Scientist: A phenylalanine sits at the heart of this site, with side chains from several binder helices gathered around it. It belongs to our target, a TPR repeat-containing protein from Planctomycetota, and the binder is a 94-residue minibinder.

The target sequence is: MSRREKIEAMLVDDPTDTFLRYSLAMEFRSEGNSEQSLEKLGELTRDKEPYVPAFFMAGQQLVELGRVDEARGMLRDGIEEARRQGNSHAAAEMSELLASLGSLGEGSDADEDDDL

The starting binder is: MKKKKIKKKIKAVLRRIFNSPFFAMLIGKSGISDDDFLELLEMRKKVFNNDDPSISDFEKFLNLFEKNFGDYGDEEFKKLLKRIRRLIRKLKKQ

The two are predicted to dock like this:
């Protein structure tokens, strides 16, 4: 039984479990199924109580796929949600990634905007 | 009671770990075995679905974290593990 299939079996018993749904999305990513992974992560960002790490991981995958404008949007939404949930550490981590994307668009290392 | 309050604090710290982007990245690492990862998922389910987890359950959970992720250099993650260990020690003294 693959790791993904075992996670899917656990989801049968607990279909709304946020971390299991997240773990499934990460298994799709590891299998090279980036679009399925992004779809599942997107669902987690739209939950009644959004799963903050889903914004970060979707942002990272979007960067890897060269979809930088979408990554910026995902990370900005994730930072706002992390702050609303009182998760300042997650907001800082996503802010660091977002700042690094400004450098990708410029092609210059002289941009020294500091992290939070 | 006091014990239940401490257990609630341990669960809150664990939940903060599972909600961190740092830990989300660790899930993507190839270093954790399938068996340990699945045990981590089972222990998470067992602990968070139980109002009164045993001290042994908390210890097993912490041991899985330390075994698979303890060498991470992120100070926030290290602080969270240290806090769980301290709370478990406090719980044993009750």

What holds them together?

Colleague: The structures and effects on binding all come from prediction, so they are presumably reasonable guesses, but none is measured. That phenylalanine is target Phe19, surrounded by binder Phe18, Phe23, Ile27, Leu41 and Arg44. Binder helix 2 also covers target Tyr22, Phe56 and Met57, while helix 3 follows the target from Arg3 to Ser23.

Scientist: Does p.Phe22Tyr reduce binding to the target?

Colleague: No, predicted binding holds. Binder Phe22, in helix 2, only grazes target Glu93, and tyrosine finds no lasting partner for its hydroxyl. Elsewhere, binder Pro21 meets target Pro53 and binder Lys45 pairs with target Asp13, without evident benefit. The starting binder remains the working design.

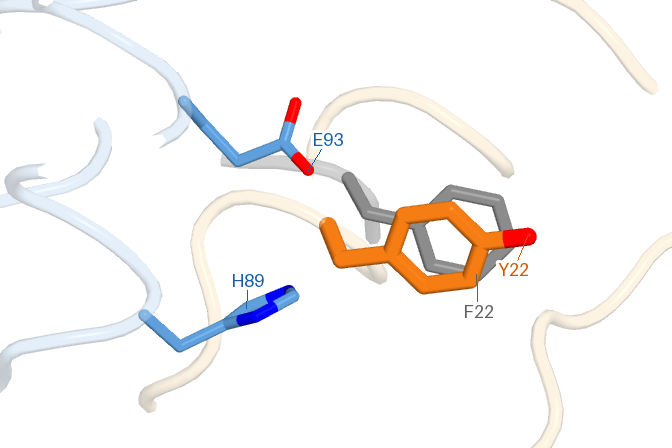
The change p.Phe22Tyr is shown with the old side chain gray, the new one orange, and target His89 and Glu93 blue. In every panel, a dashed line is a polar contact in that particular model; only those that persist from model to model count as bonds in the text.

Scientist: Compared with the working design, does p.Gly28Phe improve binding?

Colleague: Yes, predicted binding improves greatly. Binder Gly28, in helix 2, has no side chain and no stable contact, whereas phenylalanine lies against target Tyr22, Ser23 and Met26. The ring probably fills an empty space and buries aromatic and methionine surface. This variant becomes the working design.

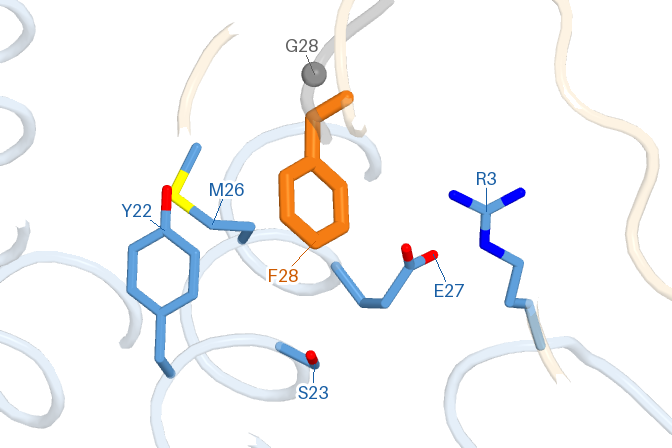
The change p.Gly28Phe appears with target Tyr22, Ser23 and Met26.

Scientist: What would you anticipate from p.Phe37Lys + p.Leu38Tyr + p.Glu76Asp?

Colleague: A decline in predicted binding. In helix 3, binder Phe37 rests on target Arg3 and Ile7. Lysine gives up that packing and, although it pairs with target Glu27, brings a positive charge close to Arg3. Binder Tyr38 still touches target Lys6, and binder Asp76 keeps its contact with target His89 and adds a hydrogen bond. Losing the nonpolar side chain at 37 is a plausible cause, but the changes come together. None is kept.

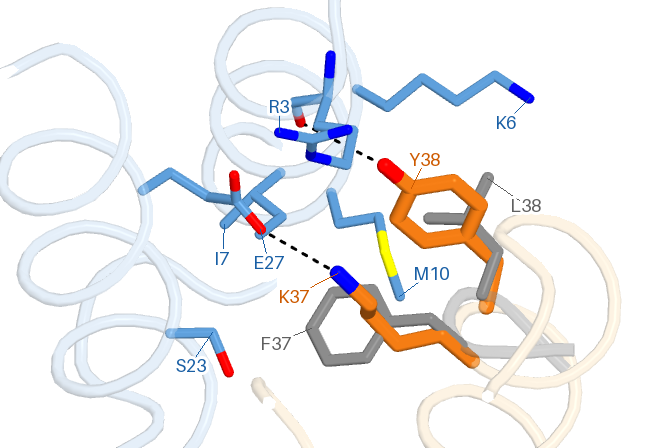
The changes p.Phe37Lys + p.Leu38Tyr appear with target Arg3, Lys6, Ile7 and Glu27.

Scientist: Does p.Leu38Ile + p.Glu76Tyr reduce binding?

Colleague: No, it increases predicted binding. Both positions keep their partners: binder Ile38 sits against target Lys6, and binder Tyr76, in helix 5, against target His89. Binder Lys45 also settles onto target Asp14. An aromatic ring may suit the histidine better than glutamate does, or isoleucine may fit better, but neither can be credited alone. Both are carried forward.

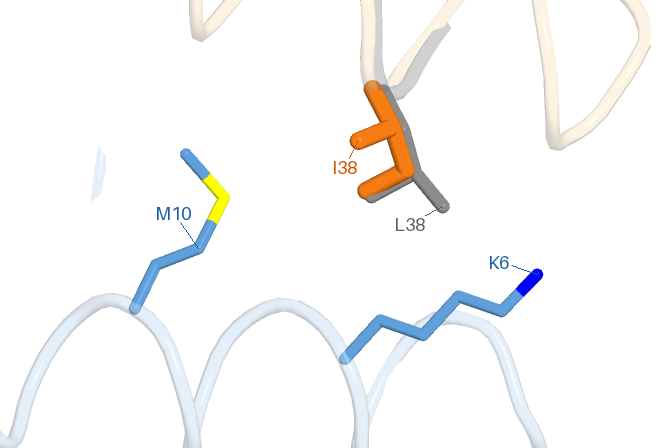
The change p.Leu38Ile appears with target Lys6 and Met10.

Scientist: Is p.Phe37Trp + p.Lys45Asn an improvement on the working design?

Colleague: No, predicted binding declines sharply. Binder Trp37 keeps target Arg3 but loses Ile7, and binder Asn45 gives up lysine's packing and salt bridge with target Asp14. Binder Phe28 also loses target Tyr22 and Ser23 while gaining Arg29. Perhaps the bulky indole disturbs the neighbouring packing, though asparagine may share the blame. The working design stays as it is.

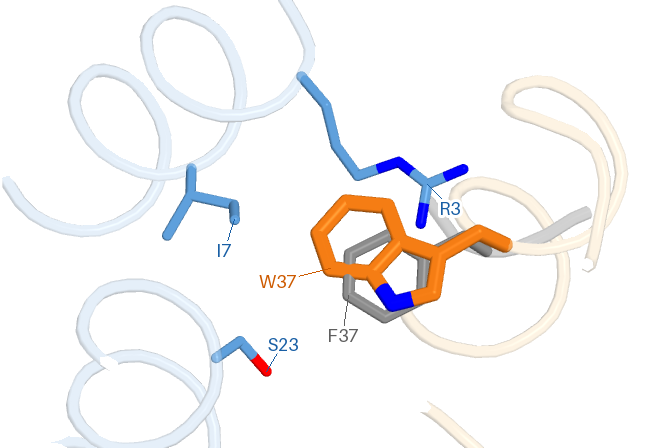
The change p.Phe37Trp appears with target Arg3, Ile7 and Ser23.

Scientist: What would you expect from p.Ile27Val?

Colleague: Essentially no change in modelled binding. Binder Ile27, in helix 2, touches target Phe19, and the shorter valine no longer does so consistently. The other side chains around that ring probably cover it well enough. Isoleucine stays.

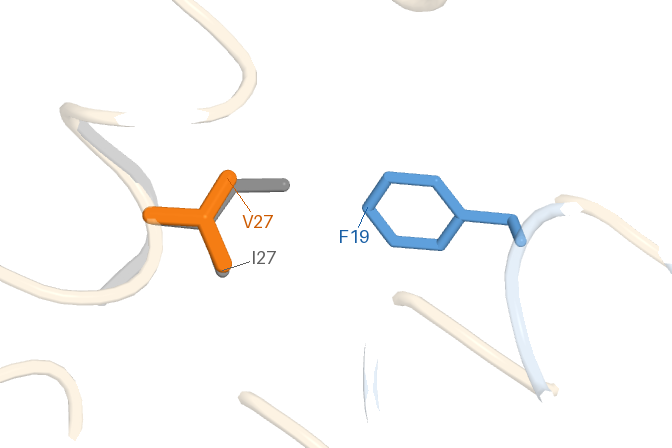
The change p.Ile27Val appears with target Phe19.

Scientist: Does p.Phe22Lys + p.Met25Gln + p.Lys29Asp weaken binding?

Colleague: No, it is predicted to strengthen it. Binder Lys22 retains the backbone hydrogen bond that phenylalanine makes to target Glu93 in the working design, lies along target Phe56 and Glu93, and forms a salt bridge with Glu96. Binder Gln25 keeps methionine's contact with target Met57 and adds a hydrogen bond to Gln60. Binder Asp29 pairs with target Arg29, where lysine has no stable partner, and binder Phe28 now reaches target Phe19. Helix 2 seems to match the polar rim of the site better while preserving its packing. No single change is isolated, and all three join the working design.

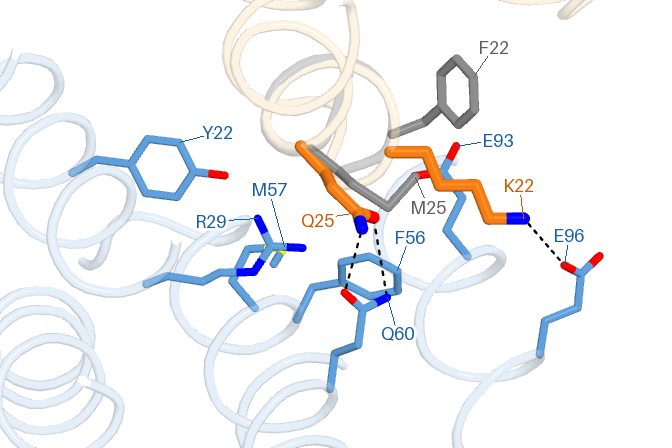
The changes p.Phe22Lys + p.Met25Gln appear with target Phe56, Met57, Gln60, Glu93 and Glu96.

Scientist: Against that design, does p.Lys45Val improve binding?

Colleague: No, predicted binding is on a par. This helix 3 position trades its packing and salt bridge with target Asp14 for nonpolar contact with target Leu20. Binder Asp34 and Glu42 gain contact with target Arg3 and Met10 respectively, while binder Ile32 loses its backbone hydrogen bond to Arg3. The gains and losses may cancel, and lysine stays.

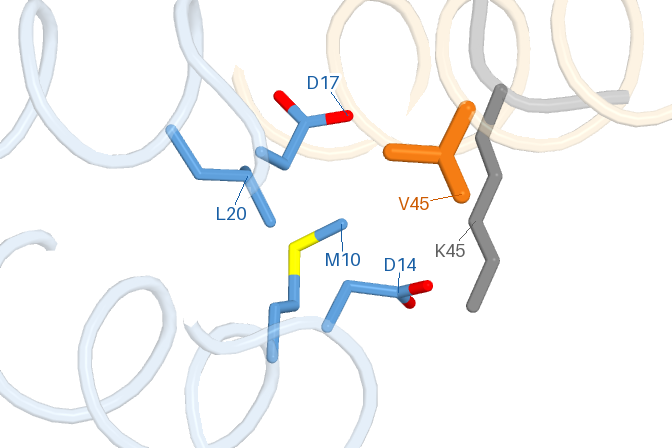
The change p.Lys45Val appears with target Met10, Asp14, Asp17 and Leu20.

Scientist: If the binder carried p.Asp74His, what would you anticipate?

Colleague: Essentially the same predicted binding. Binder Asp74 sits in a loop near the likewise negative target Glu93. Histidine removes that mismatch but only brushes target His89 and Glu93. Water may already screen the repulsion. The change is not kept.

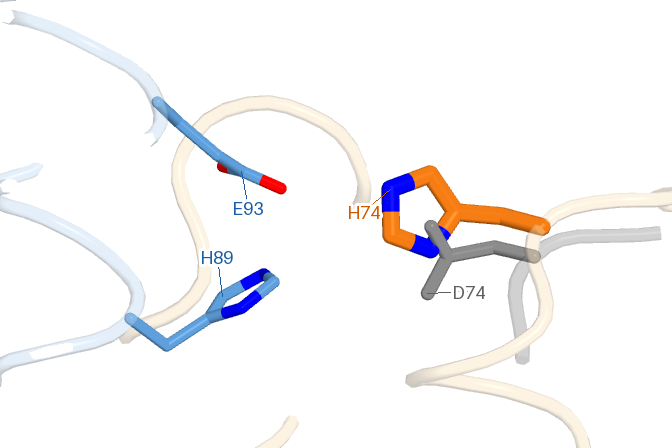
The change p.Asp74His appears with target His89 and Glu93.

Scientist: Does p.Arg44Lys reduce binding?

Colleague: No, computed binding holds. Binder Arg44, in helix 3, lies against target Phe19 and forms a salt bridge with Asp17. Lysine keeps only the packing, and binder Lys45 stops resting on target Asp14. The bridge to target Asp17 therefore looks dispensable, though arginine stays.

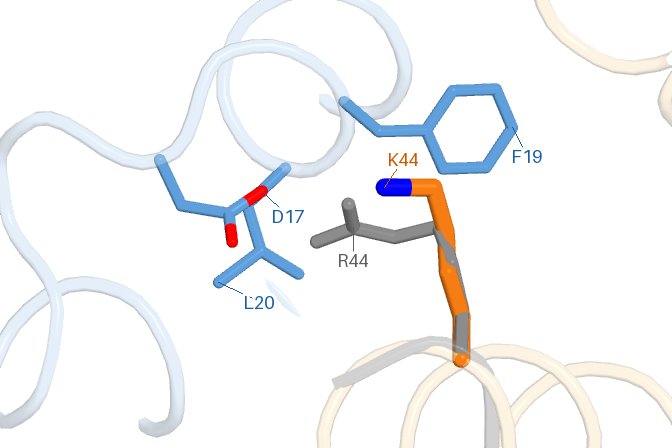
The change p.Arg44Lys appears with target Asp17, Phe19 and Leu20.

Scientist: Does p.Arg44Lys + p.Asn49Lys bind better than the working design?

Colleague: No, the prediction is about level. Binder Lys44 again keeps target Phe19 and loses Asp17, with the same loss of packing at binder Lys45. At position 49, further along helix 3, neither side chain engages the target steadily in this variant. Neither change is adopted.

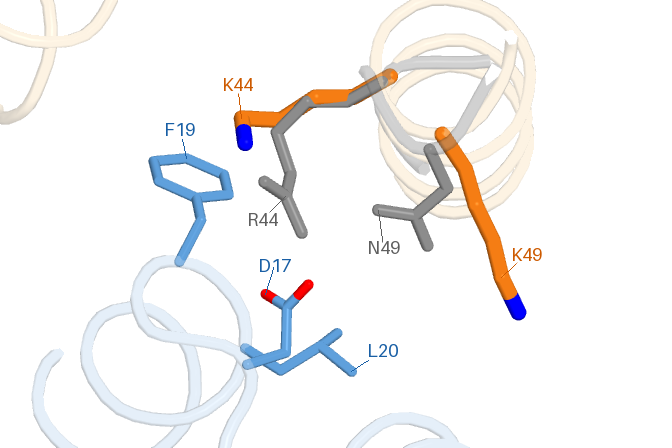
The changes p.Arg44Lys + p.Asn49Lys appear with target Asp17, Phe19 and Leu20.

Scientist: What outcome would you expect for p.Phe37Leu + p.Asp74His + p.Lys90Glu?

Colleague: Essentially no change in predicted binding. Binder Leu37 keeps target Arg3 but loses Ile7. Binder His74 only skims the target, and position 90 stays out of contact. New contacts may compensate: binder Gln25 makes a backbone hydrogen bond to target Tyr22, and binder Asp34 and Ile38 touch target Arg3 and Met10 respectively. The working design is unchanged.

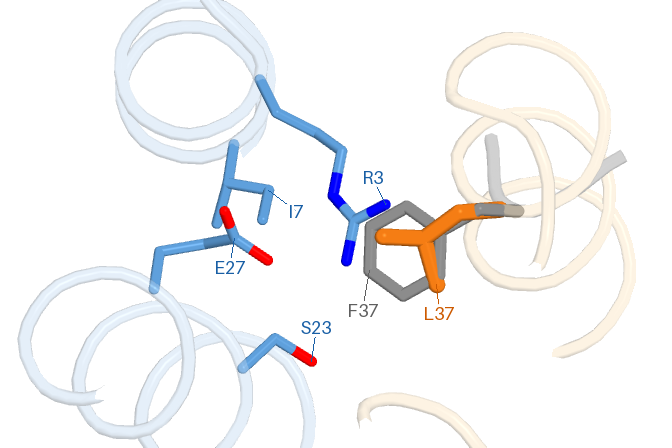
The change p.Phe37Leu appears with target Arg3, Ile7, Ser23 and Glu27.

Scientist: Does p.Lys8Gln + p.Ser20Asn + p.Lys45Val lower binding?

Colleague: No, binding is expected to hold. Binder position 8, in helix 1, has no stable contact either way. In a binder loop, Asn20 turns serine's glancing approach into a hydrogen bond with target Glu93. Binder Val45 again exchanges target Asp14 for Leu20, with the same shifts elsewhere. None of these is retained.

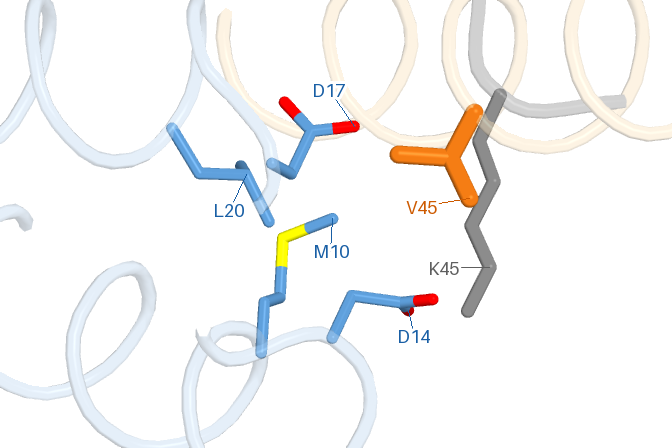
The change p.Lys45Val from this variant appears with target Asp14 and Leu20.

Scientist: Does p.Ser20Asn + p.Ile27Val improve on the working design?

Colleague: No, modelled binding is comparable. Binder Asn20 gains its hydrogen bond to target Glu93, while binder positions 27 and 28 both lose touch with target Phe19. The effects could offset each other, or both could be small. Neither change is kept.

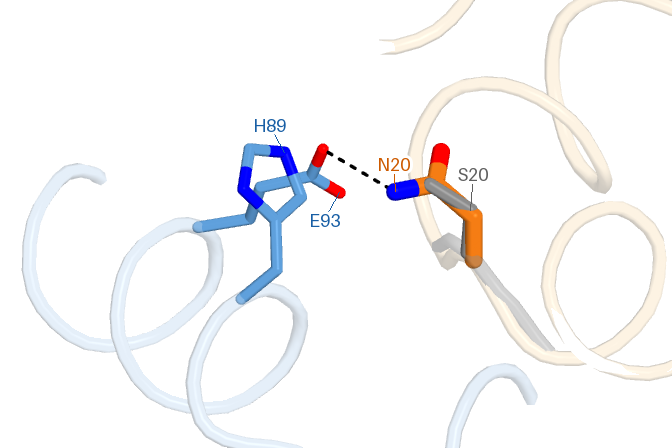
The change p.Ser20Asn appears with target His89 and Glu93.

Scientist: What would you anticipate from p.Phe37Leu alone?

Colleague: Much the same predicted binding. Leucine again holds target Arg3 and lets go of Ile7, with the same gains at binder Gln25, Asp34 and Ile38. A smaller nonpolar side chain apparently serves as well as the ring. Phenylalanine stays.

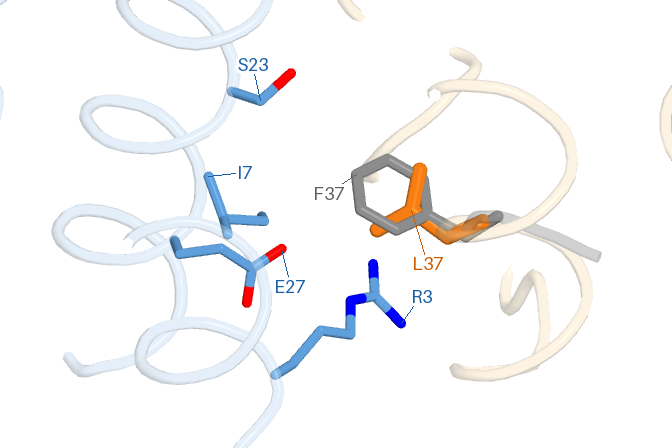
The single change p.Phe37Leu appears with target Arg3 and Ile7.

Scientist: Does p.Ile27Val reduce binding in the present working design?

Colleague: No, predicted binding holds, although binder Val27 and Phe28 both lose contact with target Phe19. That suggests the loss is tolerated without help from binder Asn20. Isoleucine remains.

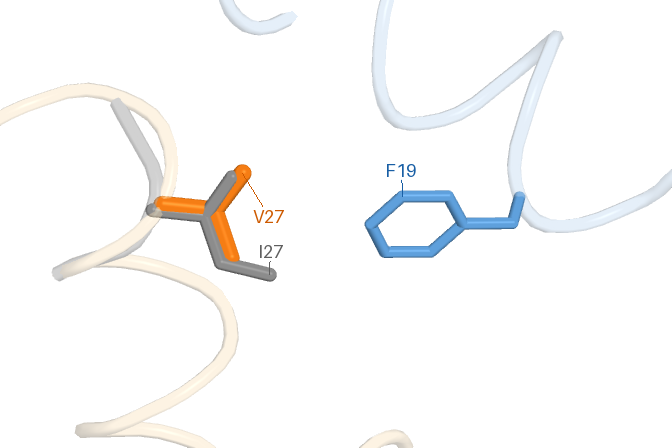
The change p.Ile27Val is drawn with target Phe19.

Scientist: Does p.Asn49Lys by itself improve binding?

Colleague: No, computed binding is on a par. Binder Asn49 has no regular partner, whereas lysine here forms salt bridges with target Asp14 and Asp17. The contacts do not explain the lack of benefit, though exposed charges often gain little by trading water for each other. Asparagine stays.

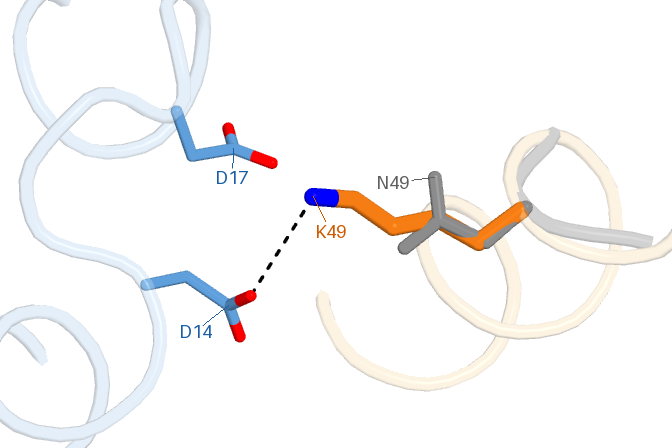
The change p.Asn49Lys appears with target Asp14 and Asp17.

Scientist: What would you expect from p.Lys45Val + p.Glu75Lys?

Colleague: Essentially no predicted change. Binder Val45 swaps target Asp14 for Leu20, and position 75, in helix 5, makes no lasting contact with either charge. Binder Asn19, Asp34 and Leu41 gain packing with target Tyr51, Arg3 and Ile7 respectively, while binder Ile32 loses its hydrogen bond to Arg3. It looks like another even trade and is not carried forward.

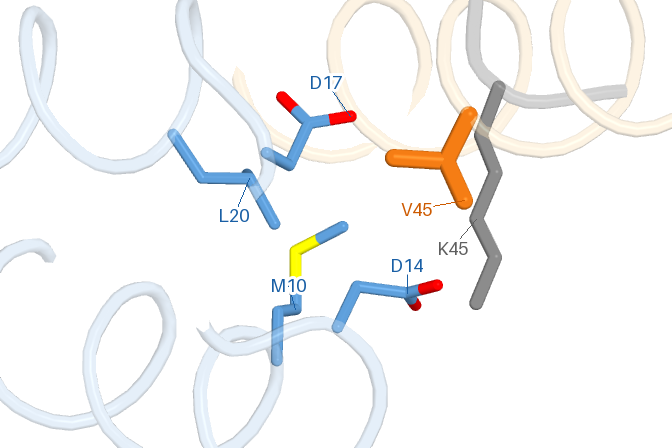
The change p.Lys45Val is drawn with target Met10, Asp14 and Leu20.

Scientist: Does p.Ser20Asn alone reduce binding?

Colleague: No, modelled binding holds. Binder Ser20 only grazes target Pro53, His89 and Glu93, and asparagine hydrogen bonds to Glu93. That bond may simply replace one to water. Serine stays.

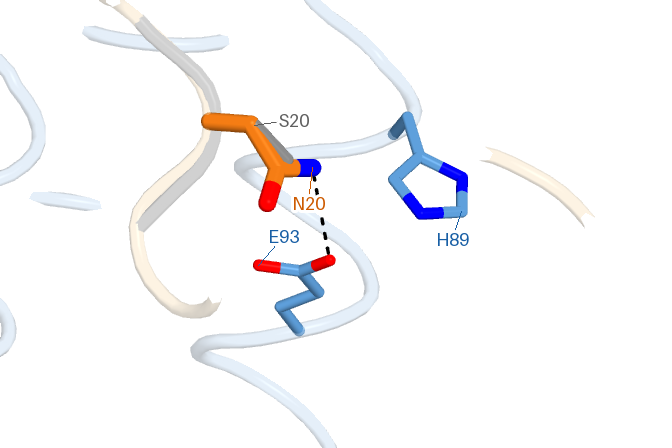
The single change p.Ser20Asn appears with target His89 and Glu93.

Scientist: Which design comes out best overall?

Colleague: The one carrying p.Phe22Lys + p.Met25Gln + p.Gly28Phe + p.Lys29Asp + p.Leu38Ile + p.Glu76Tyr. It is predicted to bind far better than the start, and its interface is modelled with confidence.

Its sequence is: MKKKKIKKKIKAVLRRIFNSPKFAQLIFDSGISDDDFIELLEMRKKVFNNDDPSISDFEKFLNLFEKNFGDYGDEYFKKLLKRIRRLIRKLKKQ

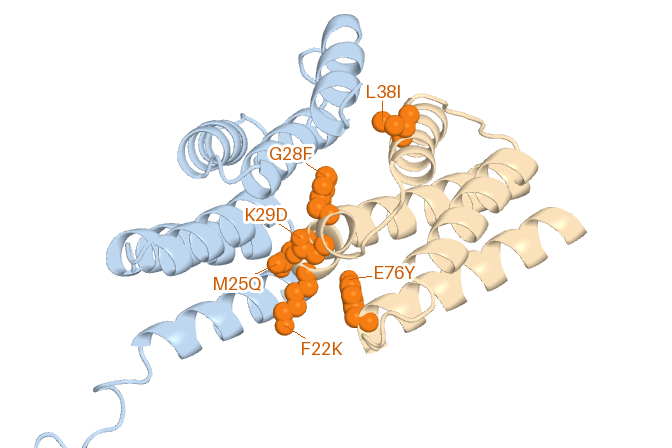
The whole final complex shows the target in pale blue and the binder in pale orange, with side chains that differ from the start as orange spheres.

Scientist: So what does this target want from a binder?

Colleague: The predictions most clearly favor a large nonpolar side chain, here phenylalanine, at binder position 28, against target Phe19, Tyr22, Ser23 and Met26. Binder Phe18, Pro21, Ala24 and Leu41 supply further core packing, although no variant tests them.

Around that core, they favor binder Lys22, Gln25 and Asp29 as a group, facing target Glu96, Gln60 and Arg29. They also favor binder Ile38 and Tyr76 as a pair, against target Lys6 and His89.

Binder position 37 is suited by phenylalanine or leucine. Lysine and tryptophan there look worth avoiding, with the caution that each appears only alongside other changes. Position 45 accepts lysine or valine, both of which touch the target, while asparagine remains suspect. Extra polar contacts from binder positions 20 and 49, or removal of the charge at 74, bring no predicted gain, so a new contact alone is weak grounds for keeping a change.